Antibody Fv candidates against an antitoxin toxin-binding domain

The target is an antitoxin Xre/MbcA/ParS-like toxin-binding domain-containing protein from Gammaproteobacteria; the sequence may be one domain of it. Antitoxins of this kind typically neutralise a partner toxin. The binder is an antibody Fv with a heavy (HC) and a light (LC) variable chain, each numbered sequentially from 1.

Target sequence: MIKLPEELKDLSNSYLGESAWNRFVSNLYSCNATTDELCNIGIPKDMAKAIICKVGPVEHSRRWLGTNIPALSNYKPMEILKNYQDGERVIRAVLMRMP

Starting binder, HC and LC: VH: EVQLVQSGAEVKKPGASVKVSCKASGYTFTDFFIYWVRQAPGQGLEWIGEIFPGAGKANFNEKFKSRATLTVDTSTSTAYLELSSLRSEDTAVYYCARMDRTSYWGQGTLVTVSS VL: DIQMTQSPSSLSASVGDRVTITCKASQNIFSLLAWFQQKPGKAPKGLIYSASNLESGVPSRFSGSGSGTDFTLTISSLQPEDFATYYCQQYIDLPWTFGQGTKVEIK

Predicted structure:
């Protein structure tokens, strides 16, 4: 795992913690979309649920994971999850703050 | 039943501050963000910021970041927006909301800023 | 900031009409879009999240579609209680921004 890019450190520091994350995931209602396709590419099950509930159906979620996102300083979400220390904190923080 | 109940209307002079309260009931206050949105007379909606009561951490629209403070009191399940250095263009109805799969909005608080 | 542009700004329609409102984002927001209804003197009410998912309790005559930059809210058969102003909102990036609104008036 490579050190987190400087551009992403503010997002990482805004992460609300594991207890808050677990409550956030448990309050995700009725997103019964299959998480299997995201889990098959290495996304943890709890995060896969959150991505599908917030970003949209599996097709849209896969596209989001593979696209440079301005809110992530033009990094790809999948790149952040796979390559960087604290990448999971960054993605969790972005998902939790979305209305 | 989820409810958000806001404090009453305020009349302020330019340069003053206002603090609007938003009391939540009917759900676990610490589990959801509270969002703050305002609407100037005859205008659209503008997001001010949001706070997570479980951690007391906030995110802001940069437009308001220097003048807005978001706080919570978890013992009373109440969120607060304080806006300082008020100007006439801050005249608006201020709303709190819990926005997730189902959104719940406070009734709004009219803040009037006039000289 | 991501600009959200609604069309039309206002429209007049009769009960029973099919009404279509569009919302265009200045950049790709995927499906990260919500729709709200607001009646005069009242708080907004959520209708749709994730572009196409109805909030609980929203009548089935409301539907949303679109992804990327172009989104549509449709009311299949307008009812008297549907005369209101409608707003779209993006939530891909801060600040969360709204469209300017579309007022639906009785003809």
């Amino acid at each position: 795992m490579i050190k987190l890019p400087e551009e992403l450190k503010d997002l990482s520091n805004s992460y609300l913690g594991e207890s808050a994350w677990n409550r956030f995931v448990s309050n995700l209602y009725s997103c019964n979309a299959t998480t299997d396709e995201l889990c098959n590419i290495g996304i943890p099950k709890d995060m896969a649920k959150a991505i599908i509930c917030k970003v949209g159906p599996v097709e849209h979620s896969r596209r989001w994971l593979g696209t440079n996102i301005p809110a992530l300083s033009n990094y790809k979400p999948m790149e952040i999850l796979k390559n960087y220390q604290d990448g999971e904190r960054v993605i969790r923080a972005v998902l939790m703050r979305m209305p | 039943e989820v409810q958000l109940v806001q404090s009453g209307a305020e009349v302020k002079k330019p340069g003053a501050s206002v603090k609007v309260s938003c009391k939540a009931s009917g759900y676990t206050f610490t589990d959801f963000f509270i969002y703050w949105v305002r609407q100037a007379p005859g205008q659209g909606l503008e997001w001010i910021g949001e706070i997570f009561p479980g951690a007391g951490k906030a995110n802001f629209n940069e437009k308001f970041k220097s003048r807005a403070t978001l706080t919570v009191d978890t013992s009373t399940s109440t969120a607060y927006l304080e806006l300082s250095s008020l100007r006439s263009e801050d005249t608006a109805v201020y709303y709190c909301a819990r926005m997730d799969r189902t959104s719940y909005w406070g009734q709004g608080t009219l803040v009037t800023v006039s000289s | 900031d991501i600009q959200m542009t609604q069309s039309p700004s206002s429209l007049s329609a009769s009960v029973g009409d099919r009404v279509t409102i569009t919302c265009k984002a200045s950049q790709n927001i995927f499906s990260l879009l919500a729709w709200f209804q607001q009646k005069p003197g009242k708080a907004p009410k959520g209708l749709i999240y994730s572009a196409s998912n109805l909030e609980s309790g929203v009548p089935s005559r409301f539907s949303g579609s679109g992804s990327g930059t172009d989104f549509t809210l449709t009311i299949s058969s307008l009812q008297p209680e549907d005369f209101a102003t409608y707003y779209c909102q993006q939530y891909i990036d801060l600040p969360w921004t709204f469209g300017q609104g579309t007022k639906v008036e009785i003809k």

The site combines helices and loops. It offers greasy surface (target Leu16, Val55, Ile69, Pro70, Met96, Met98, Pro99), positive charge (target Arg23, Arg63, Arg97) and exposed backbone near target Asn13, Tyr15 and Ser30. HC covers the region around target Leu16 and Arg23, LC the region around target His60 to Ala71, and both reach target Arg97. No binding has been measured here: the structures and every effect described are predictions.

1. The first candidate carries HC K57I, in CDR-H2. Its predicted affinity decreases greatly, and the starting design remains the incumbent. HC Lys57 hydrogen-bonds to the backbone of target Asn13 and Tyr15 and packs against Leu16; the model cannot place Ile57 reliably. Isoleucine has no polar group to replace those bonds, which probably accounts for the loss.

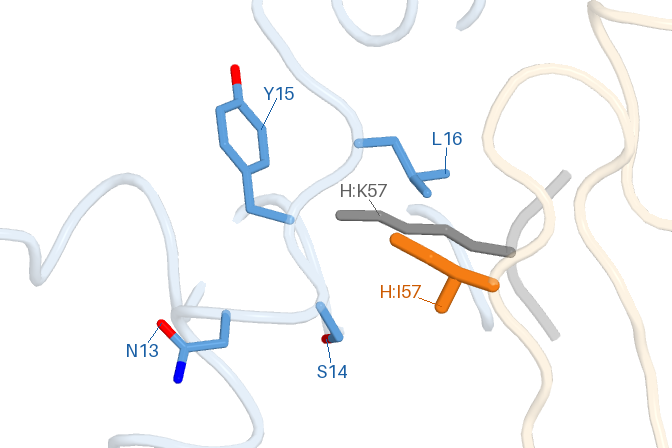
Close-up of HC K57I, with the old side chain gray, the new one orange and target Asn13, Ser14, Tyr15 and Leu16 blue. These views use one predicted model apiece and draw its polar contacts as dashes; the discussion ignores those that don't recur across predictions.

2. This candidate combines HC F52Y + HC A55V in CDR-H2 with LC S31I in CDR-L1. Computed binding goes up, and it becomes the incumbent. HC Tyr52 keeps the packing of Phe52 on target Leu16 and Ala20, while HC Val55 gains a firm contact with Leu16. LC Ser31 gives up a hydrogen bond to target His60, and Ile31 packs on His60 and Val55 instead. Added greasy contact may explain the gain, though the three substitutions are not separated.

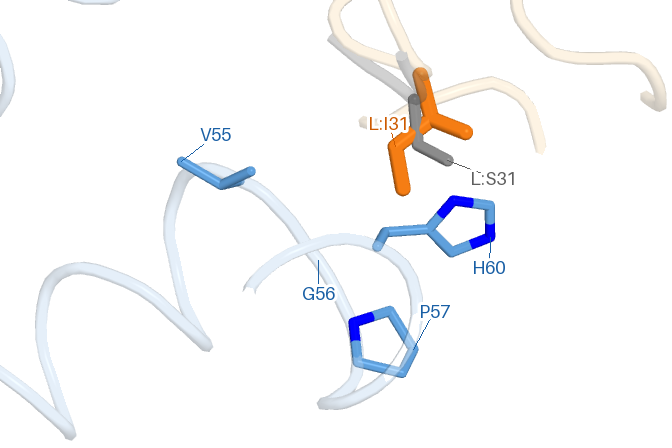
Close-up of LC S31I beside target Val55, Gly56, Pro57 and His60.

3. Next come HC F33Y in CDR-H1 and HC D100G + HC T102K in CDR-H3. Predicted affinity increases again, and the candidate is the new incumbent. HC Tyr33 packs on target Leu16, Met96 and Arg97 just as Phe33 does. HC Asp100 loses its salt bridge with target Lys54, as Gly100 has no side chain to form one, and residue 102 has no steady target contact before or after. The contacts therefore do not explain the gain, and no single substitution can be credited.

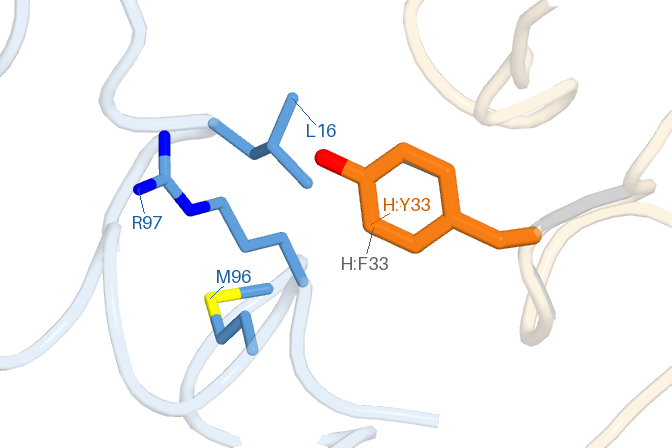
Close-up of HC F33Y with target Leu16, Met96 and Arg97.

4. The candidate with HC T28L + HC D31Y in CDR-H1 and HC R101V in CDR-H3 shows a large drop in predicted affinity, so the incumbent stays. HC Asp31 has a salt bridge with target Arg23 and a hydrogen bond to Asn27; Tyr31 only packs on Arg23. HC Arg101 bonds to the backbone of target Ser30 and packs on Cys31, whereas Val101 makes only slight contact with Ser30. Losing a negative charge opposite an arginine is a likely contributor, but the share of each substitution is unknown.

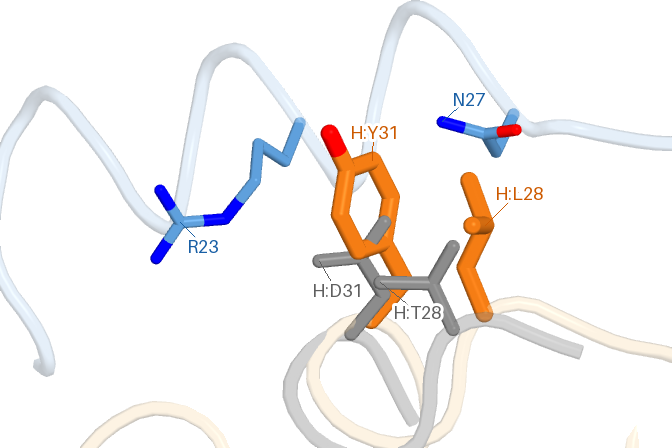
Close-up of HC D31Y and HC T28L near target Arg23 and Asn27.

5. Here the substitutions are HC D31G in CDR-H1, HC N59F in CDR-H2 and LC Y91R in CDR-L3. Computed binding goes down steeply; the incumbent is unchanged. None of the three new residues is placed reliably. In the incumbent, HC Asp31 pairs with target Arg23, HC Asn59 lightly touches Arg97, and LC Tyr91 packs on Pro99. Glycine cannot supply the charge of Asp31, a plausible part of the loss, though the trio cannot be untangled.

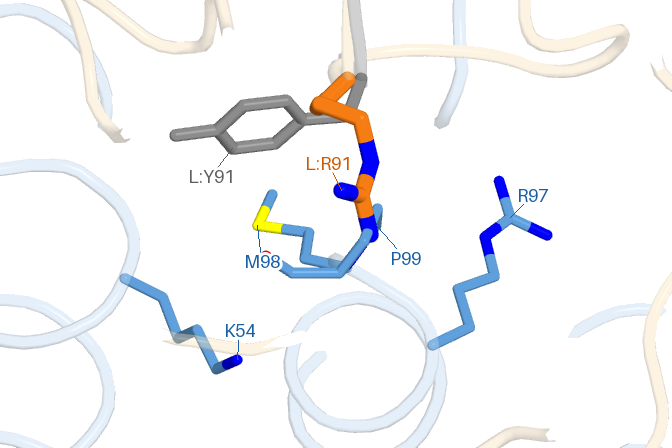
Close-up of LC Y91R, laid onto the earlier design's pose, near target Lys54, Arg97, Met98 and Pro99.

6. HC Y33W + HC Y35K in CDR-H1 are joined by HC R101L in CDR-H3. Predicted affinity falls far below that of the incumbent, which is kept. HC Trp33 still packs on target Leu16 and Arg97, and Lys35 keeps the bond to the Arg97 backbone but loses the packing on Pro99. HC Leu101 touches Ser30, Cys31 and Cys53 only weakly, and HC Lys57 loses its bonds to the Asn13 and Tyr15 backbone. The bulk of tryptophan may disturb its surroundings, but the combination hides the cause.

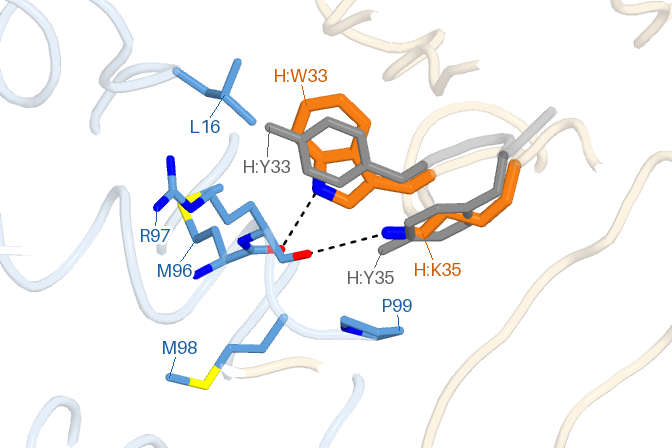
Close-up of HC Y33W and HC Y35K with target Leu16, Met96, Arg97, Met98 and Pro99.

7. This candidate has HC Y33F in CDR-H1, LC L32N in CDR-L1 and LC I92V in CDR-L3. The model predicts much weaker binding, and the incumbent holds. HC Phe33 keeps target Leu16 and Arg97 but loses Met96. LC Leu32 packs on target Val55 and Met98, while Asn32 only grazes them; residue 92 stays in light contact with Ala71. A polar asparagine suits that greasy pocket poorly, which may be part of the answer.

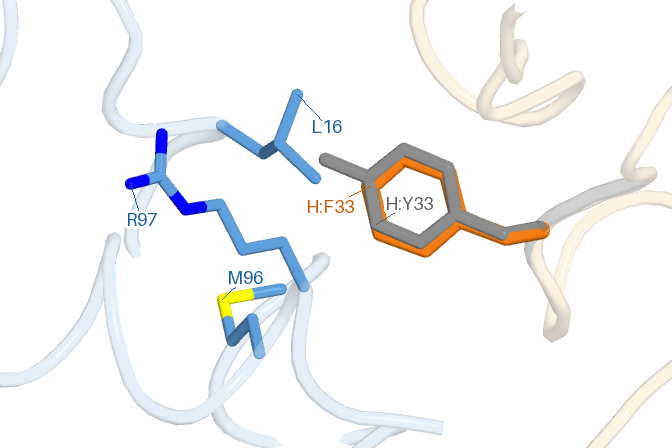
Close-up of HC Y33F with target Leu16, Met96 and Arg97.

8. LC S52T, in CDR-L2, is tried alone. Computed binding is essentially level, and the incumbent is retained. Neither Ser52 nor Thr52 has a steady target contact, so a small change between two hydroxyl-bearing residues probably has little to act on.

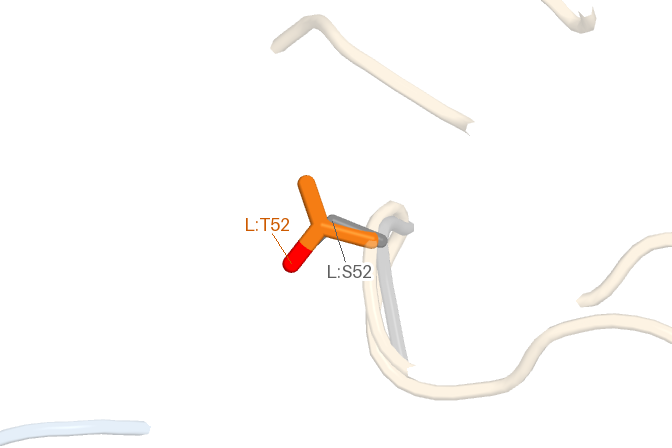
Close-up of LC S52T, with no target residue near enough to be drawn.

9. HC Y52M, in CDR-H2, is another lone substitution. Predicted affinity decreases greatly, leaving the incumbent in place. HC Tyr52 packs on target Leu16 and Ala20; Met52 keeps Leu16 but loses Ala20. The loss of a broad aromatic ring is the likely reason.

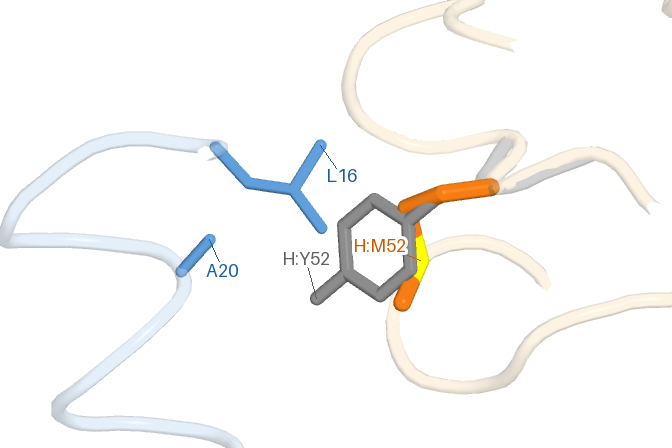
Close-up of HC Y52M beside target Leu16 and Ala20.

10. All three substitutions fall in LC: L32I in CDR-L1 and Y91N + I92V in CDR-L3. A large fall in computed binding follows, and the incumbent stays. LC Leu32 packs on target Val55 and Met98, and LC Tyr91 on Pro99, but none of the replacements is placed reliably. Asparagine lacks the aromatic ring of Tyr91, which may matter here, though the effects cannot be separated.

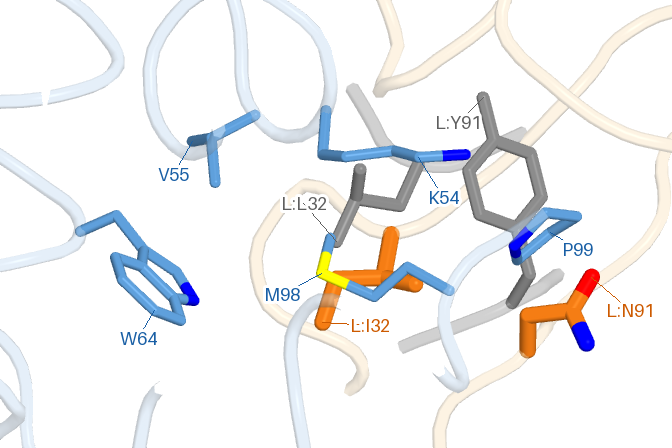
Close-up of LC L32I and LC Y91N with target Lys54, Val55, Trp64, Met98 and Pro99.

11. HC R101L + HC K102R in CDR-H3 are paired with LC S50D in CDR-L2. Predicted affinity is much lower, and the incumbent does not change. HC Arg101 bonds to the backbone of target Ser30 and packs on Cys31; HC Lys102 has no steady contact, and LC Ser50 lightly touches Lys54. The new residues have no dependable placement. Leucine cannot replace the polar bond of Arg101, a probable factor within the group.

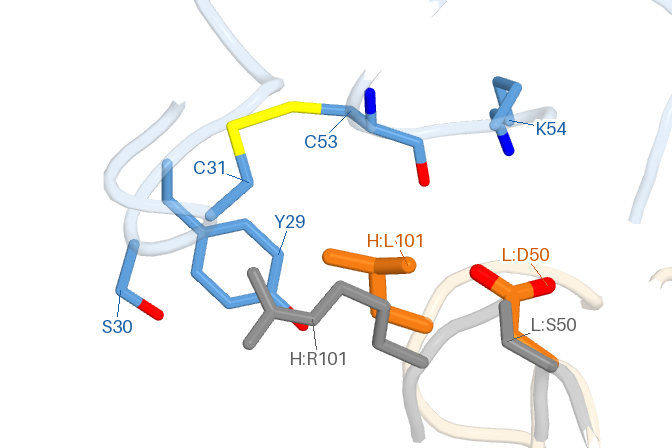
Close-up of HC R101L and LC S50D, laid onto the earlier design's pose, near target Tyr29, Ser30, Cys31, Cys53 and Lys54.

12. The substitutions are HC V55M in CDR-H2, LC F30V in CDR-L1 and LC D93I in CDR-L3. Computed binding goes down by a large margin, so the incumbent remains. HC Val55 packs on target Leu16; LC Phe30 spans Arg63, Trp64, Thr67 and Ile69; LC Asp93 packs on Ala71 and forms a salt bridge with Arg97. None of the replacements settles reliably. Isoleucine cannot keep that charge pairing, one likely contributor among three.

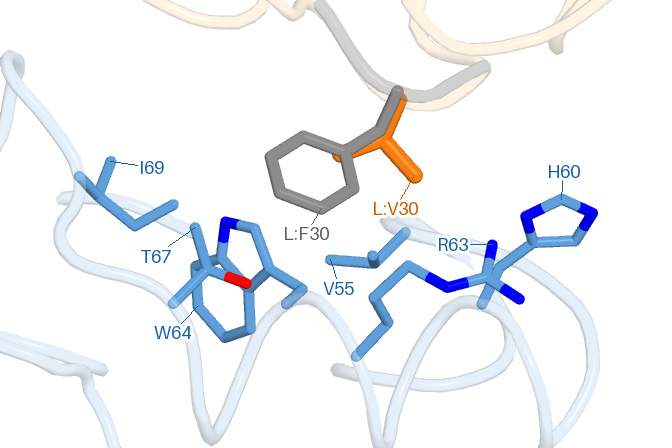
Close-up of LC F30V, laid onto the earlier design's pose, near target Val55, His60, Arg63, Trp64, Thr67 and Ile69.

13. LC P95T, in CDR-L3, stands alone. Predicted affinity increases, and this candidate becomes the incumbent. Residue 95 has no steady target contact in either form, but contacts shift elsewhere: HC Glu50 gains a salt bridge with target Arg97, HC Asn59 packs on Arg97, and LC Ile2 packs on Pro70. Against that, HC Asp31 loses packing on Arg23, HC Tyr35 on Pro99, and LC Ile31 on Val55. Threonine lacks proline's rigid ring, so the loop may adjust more freely, but this remains a guess.

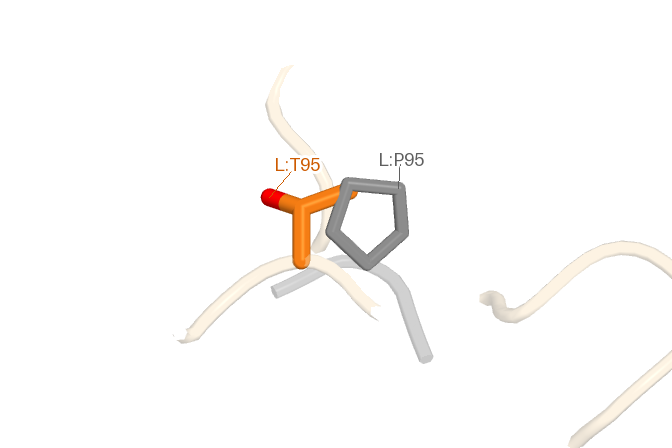
Close-up of LC P95T, with no target residue near enough to be drawn.

14. HC R101N in CDR-H3 is combined with LC F30Y in CDR-L1 and LC I92S in CDR-L3. The prediction is far weaker binding, and the incumbent stands. HC Arg101 packs on target Tyr29 and Cys31 and bonds to the Cys53 backbone; Asn101 barely reaches Ser30. LC Tyr30 gains hydrogen bonds to His60 but loses packing on Thr67 and Ile69, and LC Ser92 keeps Pro70 but loses Ile69. Shorter or more polar side chains probably fill these places less well, with the individual effects unresolved.

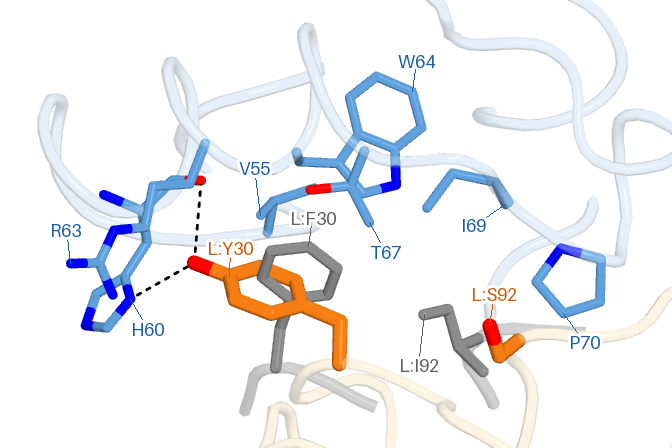
Close-up of LC F30Y and LC I92S with target Val55, His60, Arg63, Trp64, Thr67, Ile69 and Pro70.

15. This candidate brings together HC Y35M in CDR-H1, HC M99F in CDR-H3 and LC I92M in CDR-L3. Its computed binding goes down sharply; the incumbent is kept. HC Tyr35 bonds to the backbone of target Arg97, while Met35 has no steady contact. HC Phe99 gains packing on Pro99, and LC Met92 keeps Ile69 but loses Pro70. Methionine cannot make the hydrogen bond of Tyr35, a plausible but unisolated cause.

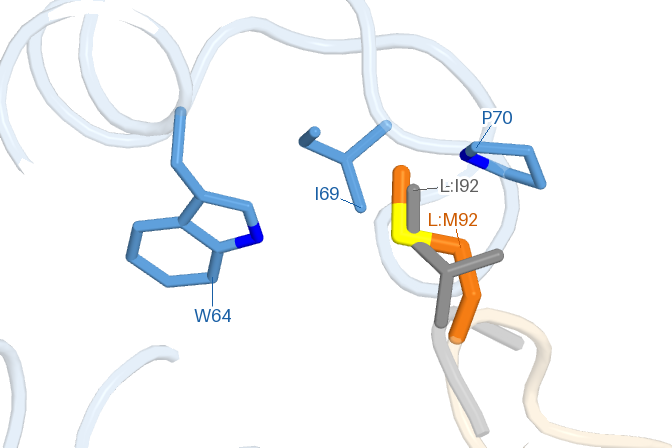
Close-up of LC I92M with target Trp64, Ile69 and Pro70.

16. LC I31S, in CDR-L1, is tested by itself. Predicted affinity decreases greatly, and the incumbent is not replaced. LC Ile31 packs on target His60, which Ser31 only grazes. Contacts also vanish elsewhere: HC Asp31 loses its bond to Asn27, and LC Ile92 its packing on Pro70. Serine is smaller and more polar, so lost greasy contact is the likely reason.

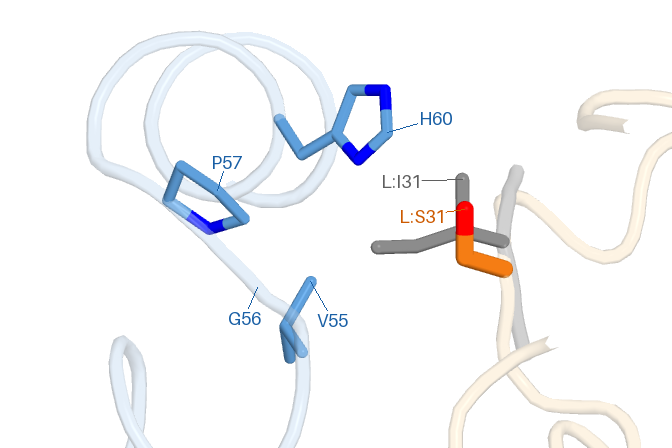
Close-up of LC I31S beside target Val55, Gly56, Pro57 and His60.

The overall best is the candidate from paragraph 13, predicted to bind far better than the starting design. It carries HC F33Y + F52Y + A55V + D100G + T102K and LC S31I + P95T.

Final binder, HC and LC: VH: EVQLVQSGAEVKKPGASVKVSCKASGYTFTDFYIYWVRQAPGQGLEWIGEIYPGVGKANFNEKFKSRATLTVDTSTSTAYLELSSLRSEDTAVYYCARMGRKSYWGQGTLVTVSS VL: DIQMTQSPSSLSASVGDRVTITCKASQNIFILLAWFQQKPGKAPKGLIYSASNLESGVPSRFSGSGSGTDFTLTISSLQPEDFATYYCQQYIDLTWTFGQGTKVEIK

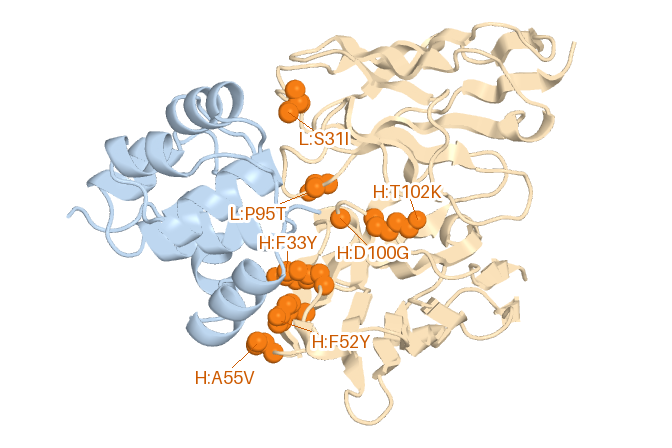
The whole final complex, with the target pale blue, the binder pale orange and the side chains that differ from the start as orange spheres.

What this target wants from a binder, as far as the predictions favor it, is clearest where substitutions stand alone. HC 57 favors lysine, which reaches the backbone of target Asn13 and Tyr15. HC 52 favors an aromatic ring over methionine against Leu16 and Ala20. LC 31 favors greasy isoleucine over serine beside His60. LC 95 favors threonine over proline, without touching the target.

Other lessons come from combined substitutions and are less certain. The predictions favor keeping HC Asp31 opposite Arg23, HC Arg101 near Tyr29 and Cys31, and HC Tyr35 at the Arg97 backbone. They also favor keeping HC Tyr33, LC Phe30, LC Leu32, LC Tyr91, LC Ile92 and LC Asp93, since every candidate that replaces one of these in the incumbent is predicted to be much weaker. What to avoid, then, is removing charge opposite target Arg23 or Arg97, putting polar or small side chains against the greasy surface, and trading away side chains that bond to exposed backbone.